The target is the small ribosomal subunit protein bS6m from Ogataea, possibly a single domain of it.

Target sequence: MLYELAAIARVANPLAAHVEAKELATTLGKMIIRNNGVVREVIGLGLKPLPKIFKKAGERHFQGSHFVILFDSSSAVQREILRSLKNDPRVIRSFLTKVDDSKNYNAGSSVTRAIKAIKEHGYEKSIPL

Starting nanobody, numbered sequentially along the chain: DVQLQESGGGLVQAGGSLRLSCAASGSISDFLIMGWWRQAPGKEREFVARIFSGEYTYLADSVKGRFTISIDSAENTLALQMNRLKPEDTAVYYCFAIDLERYWGQGTQVTVSS

In silico complex, binder last:
Amino acid sequence: MLYELAAIARVANPLAAHVEAKELATTLGKMIIRNNGVVREVIGLGLKPLPKIFKKAGERHFQGSHFVILFDSSSAVQREILRSLKNDPRVIRSFLTKVDDSKNYNAGSSVTRAIKAIKEHGYEKSIPL
Amino acid sequence: DVQLQESGGGLVQAGGSLRLSCAASGSISDFLIMGWWRQAPGKEREFVARIFSGEYTYLADSVKGRFTISIDSAENTLALQMNRLKPEDTAVYYCFAIDLERYWGQGTQVTVSS
Repeated sequence: MLYELAAIARVANPLAAHVEAKELATTLGKMIIRNNGVVREVIGLGLKPLPKIFKKAGERHFQGSHFVILFDSSSAVQREILRSLKNDPRVIRSFLTKVDDSKNYNAGSSVTRAIKAIKEHGYEKSIPL
Repeated sequence: DVQLQESGGGLVQAGGSLRLSCAASGSISDFLIMGWWRQAPGKEREFVARIFSGEYTYLADSVKGRFTISIDSAENTLALQMNRLKPEDTAVYYCFAIDLERYWGQGTQVTVSS
């Protein structure tokens, strides 16, 4: 099954804004591949200020590094990924969307769907994207 | 800013081999994904192969068993070894790299004659 995951990674050092996002994307990609999945795309959306303070793992966040990962996996593997992300202090927020019709993949459409999923799962109240 | 430059394209007879290289201006170990797409005249770009984190390779079904993707850390290059070439492999081959941003090379022509 084809999934789109939108993630907001914390930024510990503003002078190195993507370091934790790249580490997170690497970890996610290895989890997917080691469980017989496929990583199709990783799309950075940049460092963005958050419209409100988000709290995660006892930390307050005013900005985050946004990216999308498009991948194939079983539903069991995607649920394990989401559970792992909820427990990862580097992840401020994450949103997953199942993509039907994987034969008609479009990277621009995938980014648009990922942004919508962020809005629908509570991110909408906090951040206009 | 990252710059990618392909080399090794050319004219080859069917059944022959070519090795494409892609040089990066920065360290190739910094990329999450590197790979190759191709575009034949009048057709959409087609995925060929990629390598994730310098370790995990994935090839399109149309080239699996004939093409090999690899990284040469000493040369700081991505390579595509193309064996048993067919006329249908004729295309411009583009290197790409992703470090959360996507970068493209300018392409190298591969022409396979009957």

All structures and binding outcomes here are computed predictions, with no measured affinity behind them.

The first mutant changes the binder's D to S at position 30, L to M at 32 and I to P at 98. D30 makes a backbone hydrogen bond to target K22, L32 lies against target A25 and T26, and I98 against V42. The model finds this mutant far less likely to bind and cannot place it reliably. Proline may distort CDR3, but the three effects cannot be separated.

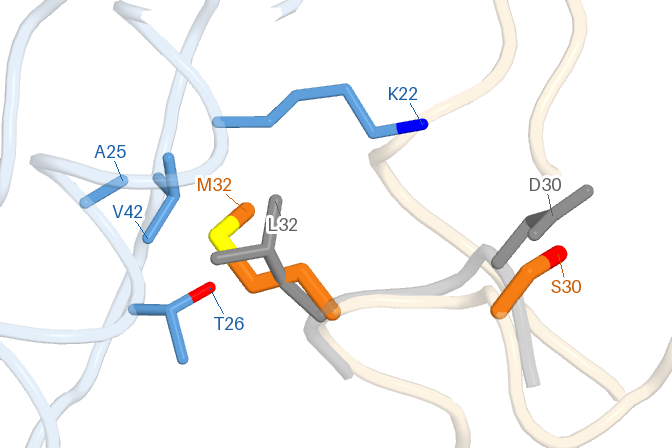
L to M at 32 and D to S at 30, overlaid on the parent pose near target K22, A25, T26 and V42, with old side chains gray, new ones orange and target residues blue. Dashes in these pictures mark polar contacts in a single prediction; the text counts only contacts that most of the models share.

F to Q at position 52 replaces a CDR2 ring that covers target T26, G29, I33 and V39. Predicted binding is essentially unchanged, and the parent sequence stays. In a shifted pose, glutamine still meets I33 and V39 and hydrogen-bonds to the V39 backbone. Binder L32 moves from target A25 and T26 to G29 and V39, and the binder's own I33 also reaches V39. These gains may offset the lost ring.

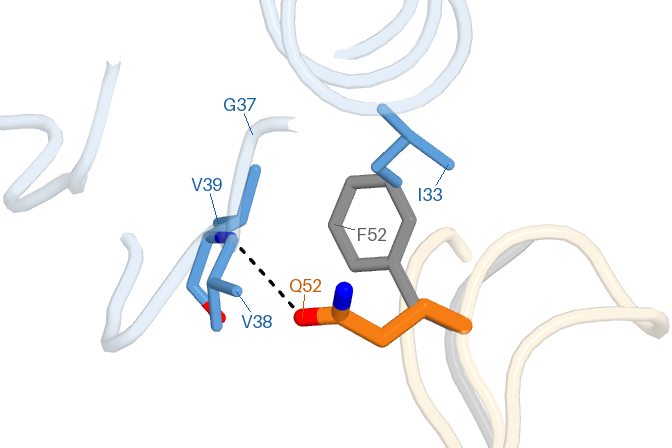
F to Q at 52, with the old binder overlaid on the new pose, near target I33, V38 and V39.

Next come E to N at position 55, Y to I at 56 and E to P at 101. Binder E55 only grazes target K30 and E101 has no lasting partner, whereas Y56 rests on target I33 and hydrogen-bonds to R34. The mutant scores far below the parent sequence, with no dependable binding geometry. Losing the tyrosine or constraining CDR3 with proline could each contribute.

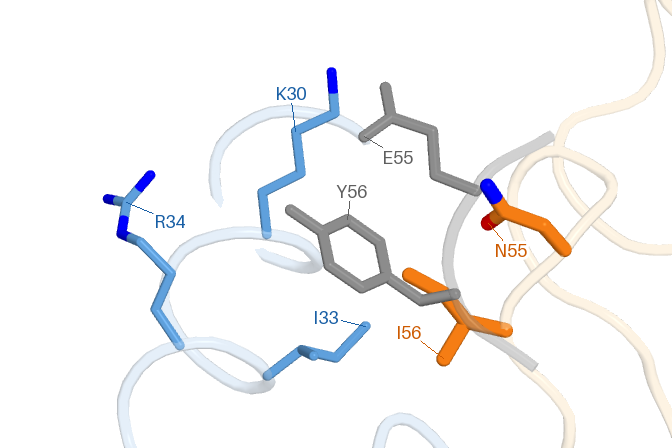
Y to I at 56 and E to N at 55, near target K30, I33 and R34.

S to W at position 53 enlarges a CDR2 residue that just brushes target T26 and K30. This mutation is predicted to destabilize the complex severely, and its pose is uncertain. The indole is probably too bulky so close to the target helix.

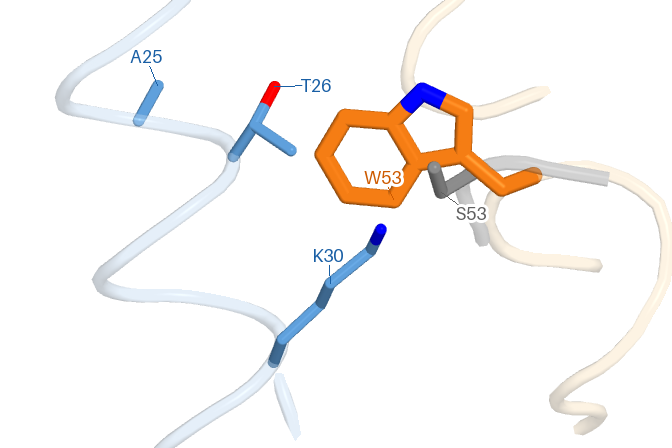
S to W at 53, near target A25, T26 and K30.

Another mutant combines Y to F at position 56, I to M at 98 and L to I at 100. Binder Y56 contacts target I33 and R34, and I98 contacts V42. L100 nestles against target A21, K22 and F67 while its backbone hydrogen-bonds to that of G44. Predicted binding is much weaker, and no clear pose emerges. Although conservative, the mutations remove a hydroxyl and reshape two aliphatic contacts, any of which might matter.

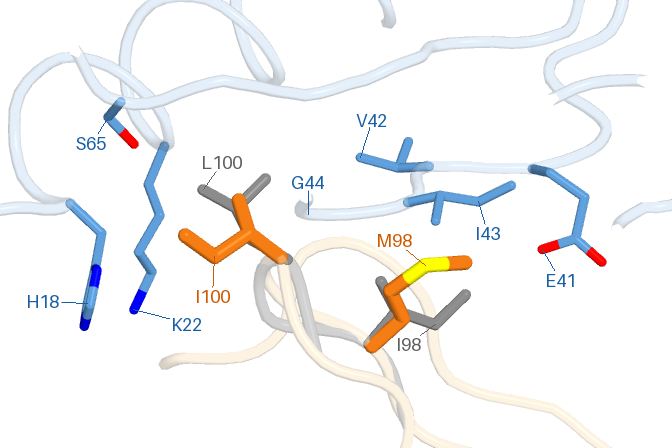
L to I at 100 and I to M at 98, overlaid on the parent pose near target H18, K22, V42 and G44.

L to M at position 32 returns, with Y to H at 56 and Y to M at 58. The original residues touch target A25 and T26, I33 and R34, and V38, respectively. By the model, binding becomes far less likely and the placement unreliable. Replacing both tyrosines may thin the CDR2 contact surface, though M32 could also be responsible.

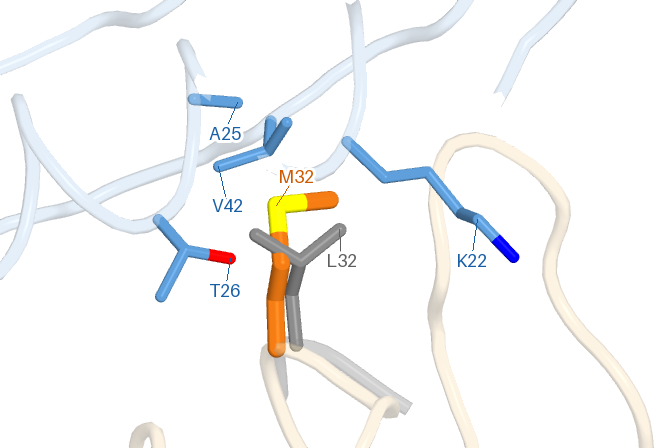
L to M at 32, near target K22, A25, T26 and V42.

The next mutations are L to F at position 32, E to I at 55 and L to P at 100. Binder L32 sits on the target helix, E55 skims K30, and L100 supplies packing and the backbone bond to G44. The score falls far below that of the parent sequence, without a trustworthy pose. Proline lacks an amide hydrogen and could disrupt that backbone pairing, while phenylalanine might crowd the helix.

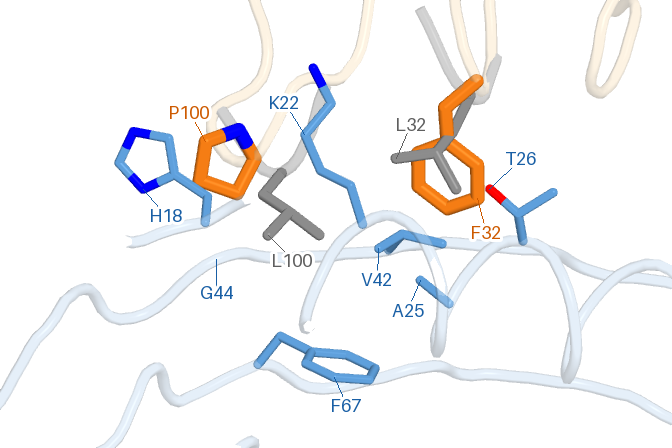
L to P at 100 and L to F at 32, overlaid on the parent pose near target K22, A25, T26, G44 and F67.

Y to I at position 58 alters only the binder residue lying on target V38. The mutant is predicted to bind more weakly, and its position on the target is unresolved. Hydrophobicity alone seems insufficient here, and a flat ring may suit the valine better than a branched chain.

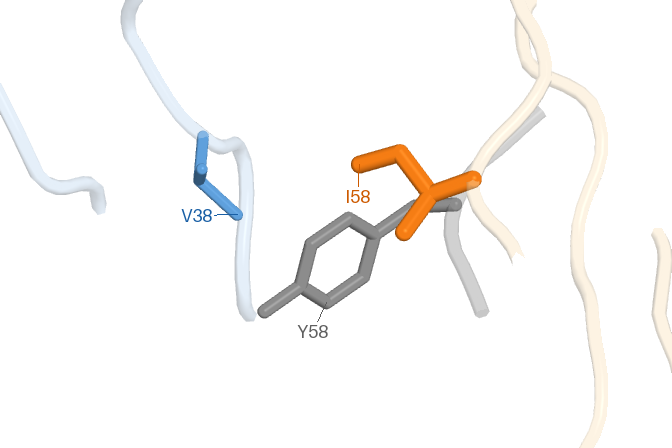
Y to I at 58, beside target V38.

F to Y at position 52 is combined with Y to W at 58 and D to W at 99. Binder F52 covers the patch around target G29, Y58 meets V38, and D99 lightly touches K22. Together the mutations are predicted to destabilize the complex greatly, leaving no convincing arrangement. All three add bulk, so crowding is plausible, as is the loss of an acid near K22.

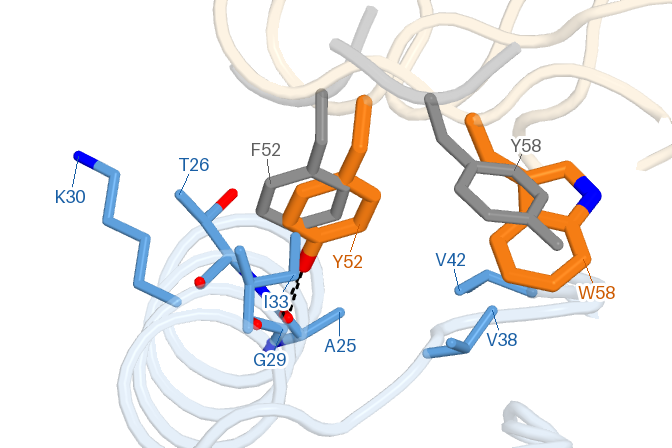
F to Y at 52 and Y to W at 58, near target T26, G29, I33 and V38.

D to G at position 30 removes the side chain of the CDR1 residue whose backbone bonds to target K22. The mutant scores about level with the parent sequence, which is retained. The hydrogen bond survives, although binder I98 loses contact with target V42. Because the bond uses the main chain, the aspartate side chain appears dispensable.

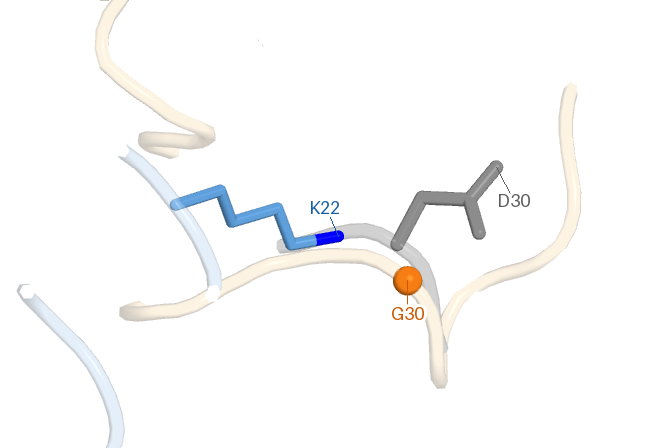
D to G at 30, beside target K22.

A further mutant carries I to L at position 33, F to G at 52 and Y to R at 58. Binder I33 is at the fringe of target V39 and V42, F52 spans the helix and V39, and Y58 rests on V38. It is predicted to bind far more weakly and has no settled pose. Unlike glutamine, glycine at 52 offers nothing to cover the patch, which may add to the cost of losing the ring at 58.

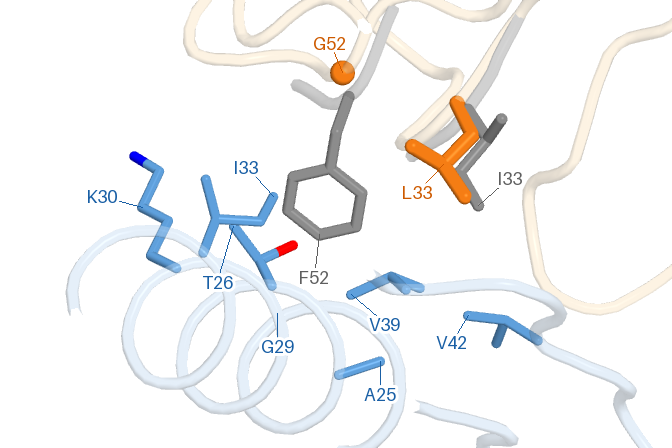
F to G at 52 and I to L at 33, overlaid on the parent pose near target T26, G29, I33, V39 and V42.

D to Y at position 30, L to K at 100 and R to H at 102 follow. Binder D30 bonds to target K22, L100 lies against A21, K22 and F67, and R102 forms a salt bridge with E41. The model rates binding much less likely and gives no firm placement. Lysine would bring positive charge beside K22, and the shorter, mostly neutral histidine probably cannot keep the salt bridge.

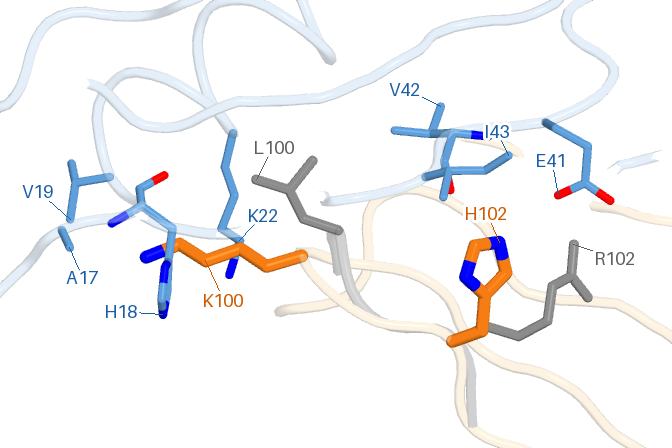
L to K at 100 and R to H at 102, overlaid on the parent pose near target H18, K22 and E41.

F to L at position 52, Y to L at 56 and L to I at 100 affect both binder rings on target I33 and the leucine beside G44. This mutant scores far below the parent sequence, again with an indeterminate pose. It shares I100 and the loss of Y56 with an earlier weak mutant, but neither mutation is tested alone.

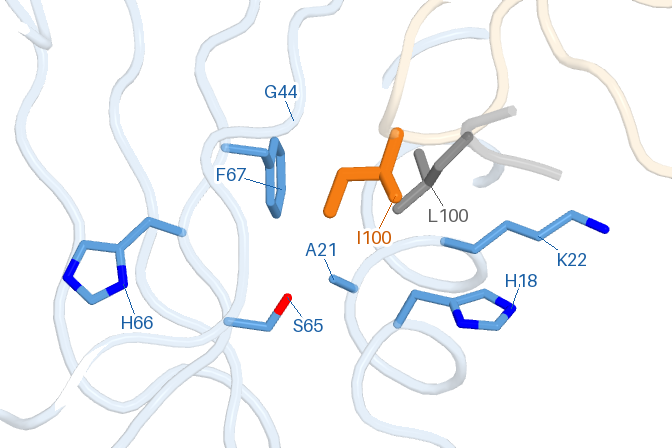
L to I at 100, near target A21, K22, G44 and F67.

The next mutant has I to V at position 28, S to D at 53 and T to P at 57. Binder I28 and T57 make no persistent target contact, and S53 grazes T26 and K30. The combination is predicted to stabilize the complex and becomes the parent sequence. D53 presses against target T26 and K30 and forms a salt bridge with the lysine, while binder L32 gains target V42. The charge pair is a likely contributor, but V28 and P57, still without contacts, could act through loop shape.

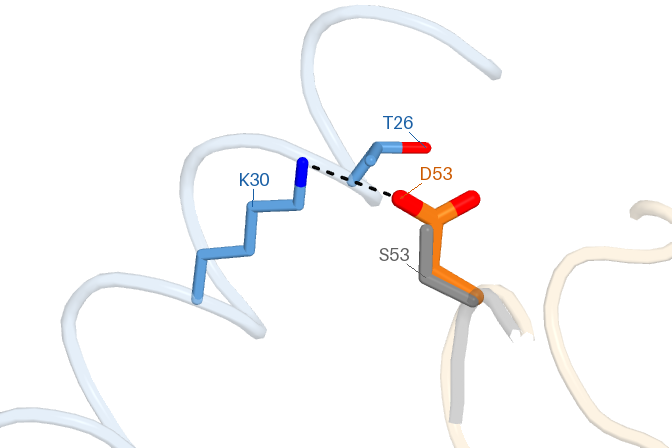
S to D at 53, near target T26 and K30.

In this new background, D to G at position 53 removes the side chain touching target T26 and K30. Predicted binding weakens, so D53 is kept. Glycine holds no steady contact, which supports a contribution from the aspartate, although added loop flexibility may also count.

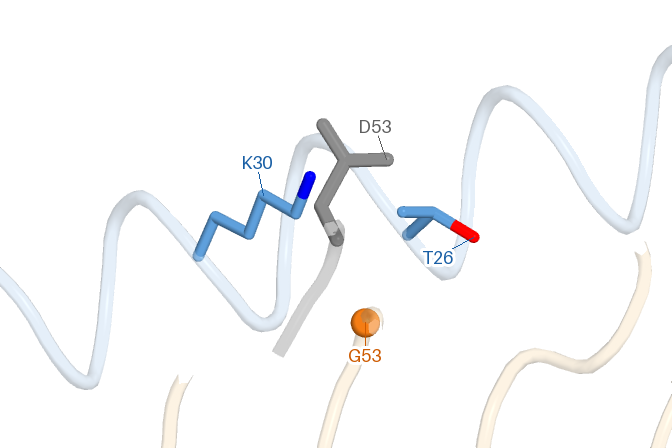
D to G at 53, near target T26 and K30.

Y to H at position 58 puts a smaller ring in place of the tyrosine on target V38. The mutant is predicted to bind more tightly and becomes the parent sequence. H58 keeps the V38 contact, binder L32 gains target K22, and binder I33 gains E41. The hydrogen bond from binder R50 moves from the backbone of target V39 to that of R40, while D53 loses T26 and Y56 loses its bond to R34. A compact ring may let the interface settle differently, but these contacts do not fully explain the gain.

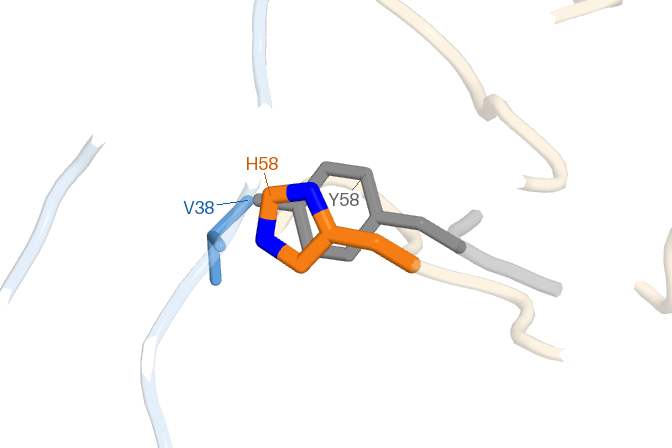
Y to H at 58, beside target V38.

This is the best design overall, carrying V28, D53, P57 and H58. It scores far above the starting nanobody, with a confidently modelled interface.

Final sequence: DVQLQESGGGLVQAGGSLRLSCAASGSVSDFLIMGWWRQAPGKEREFVARIFDGEYPHLADSVKGRFTISIDSAENTLALQMNRLKPEDTAVYYCFAIDLERYWGQGTQVTVSS

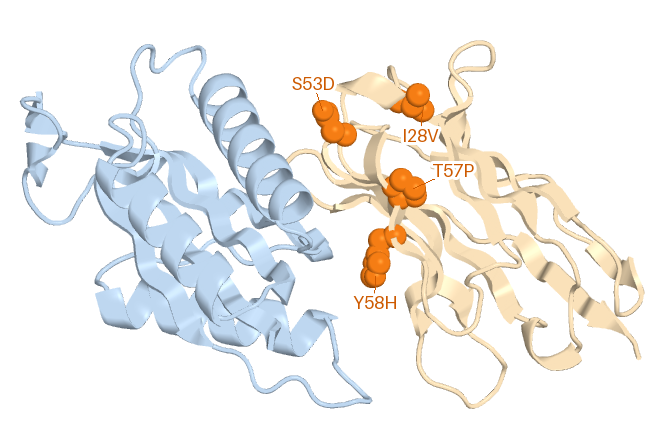
The final complex, with the target pale blue, the binder pale orange and side chains that differ from the start as orange spheres.

The predictions favor a binder that covers both the target's helix and its neighboring strand, with nonpolar contacts bordered by complementary charges. The clearest preferences are aspartate at binder position 53, facing target K30, and a small flat ring at 58, on target V38. Tryptophan or glycine at 53 and isoleucine at 58 each lower predicted binding.

In the final model, binder L32, F52, Y56, I98 and L100 supply much of the packing. Binder D99 pairs with target K22 and H18, R102 with E41, and R50 with the R40 backbone, while the L100 backbone bonds to G44. Position 52 tolerates glutamine, and position 30 tolerates glycine. The case for keeping L32, Y56 and L100 is less direct, since they change only in combinations. Even so, every mutant altering one of them scores far lower, so the predictions favor preserving them and avoiding simultaneous changes to several established contacts.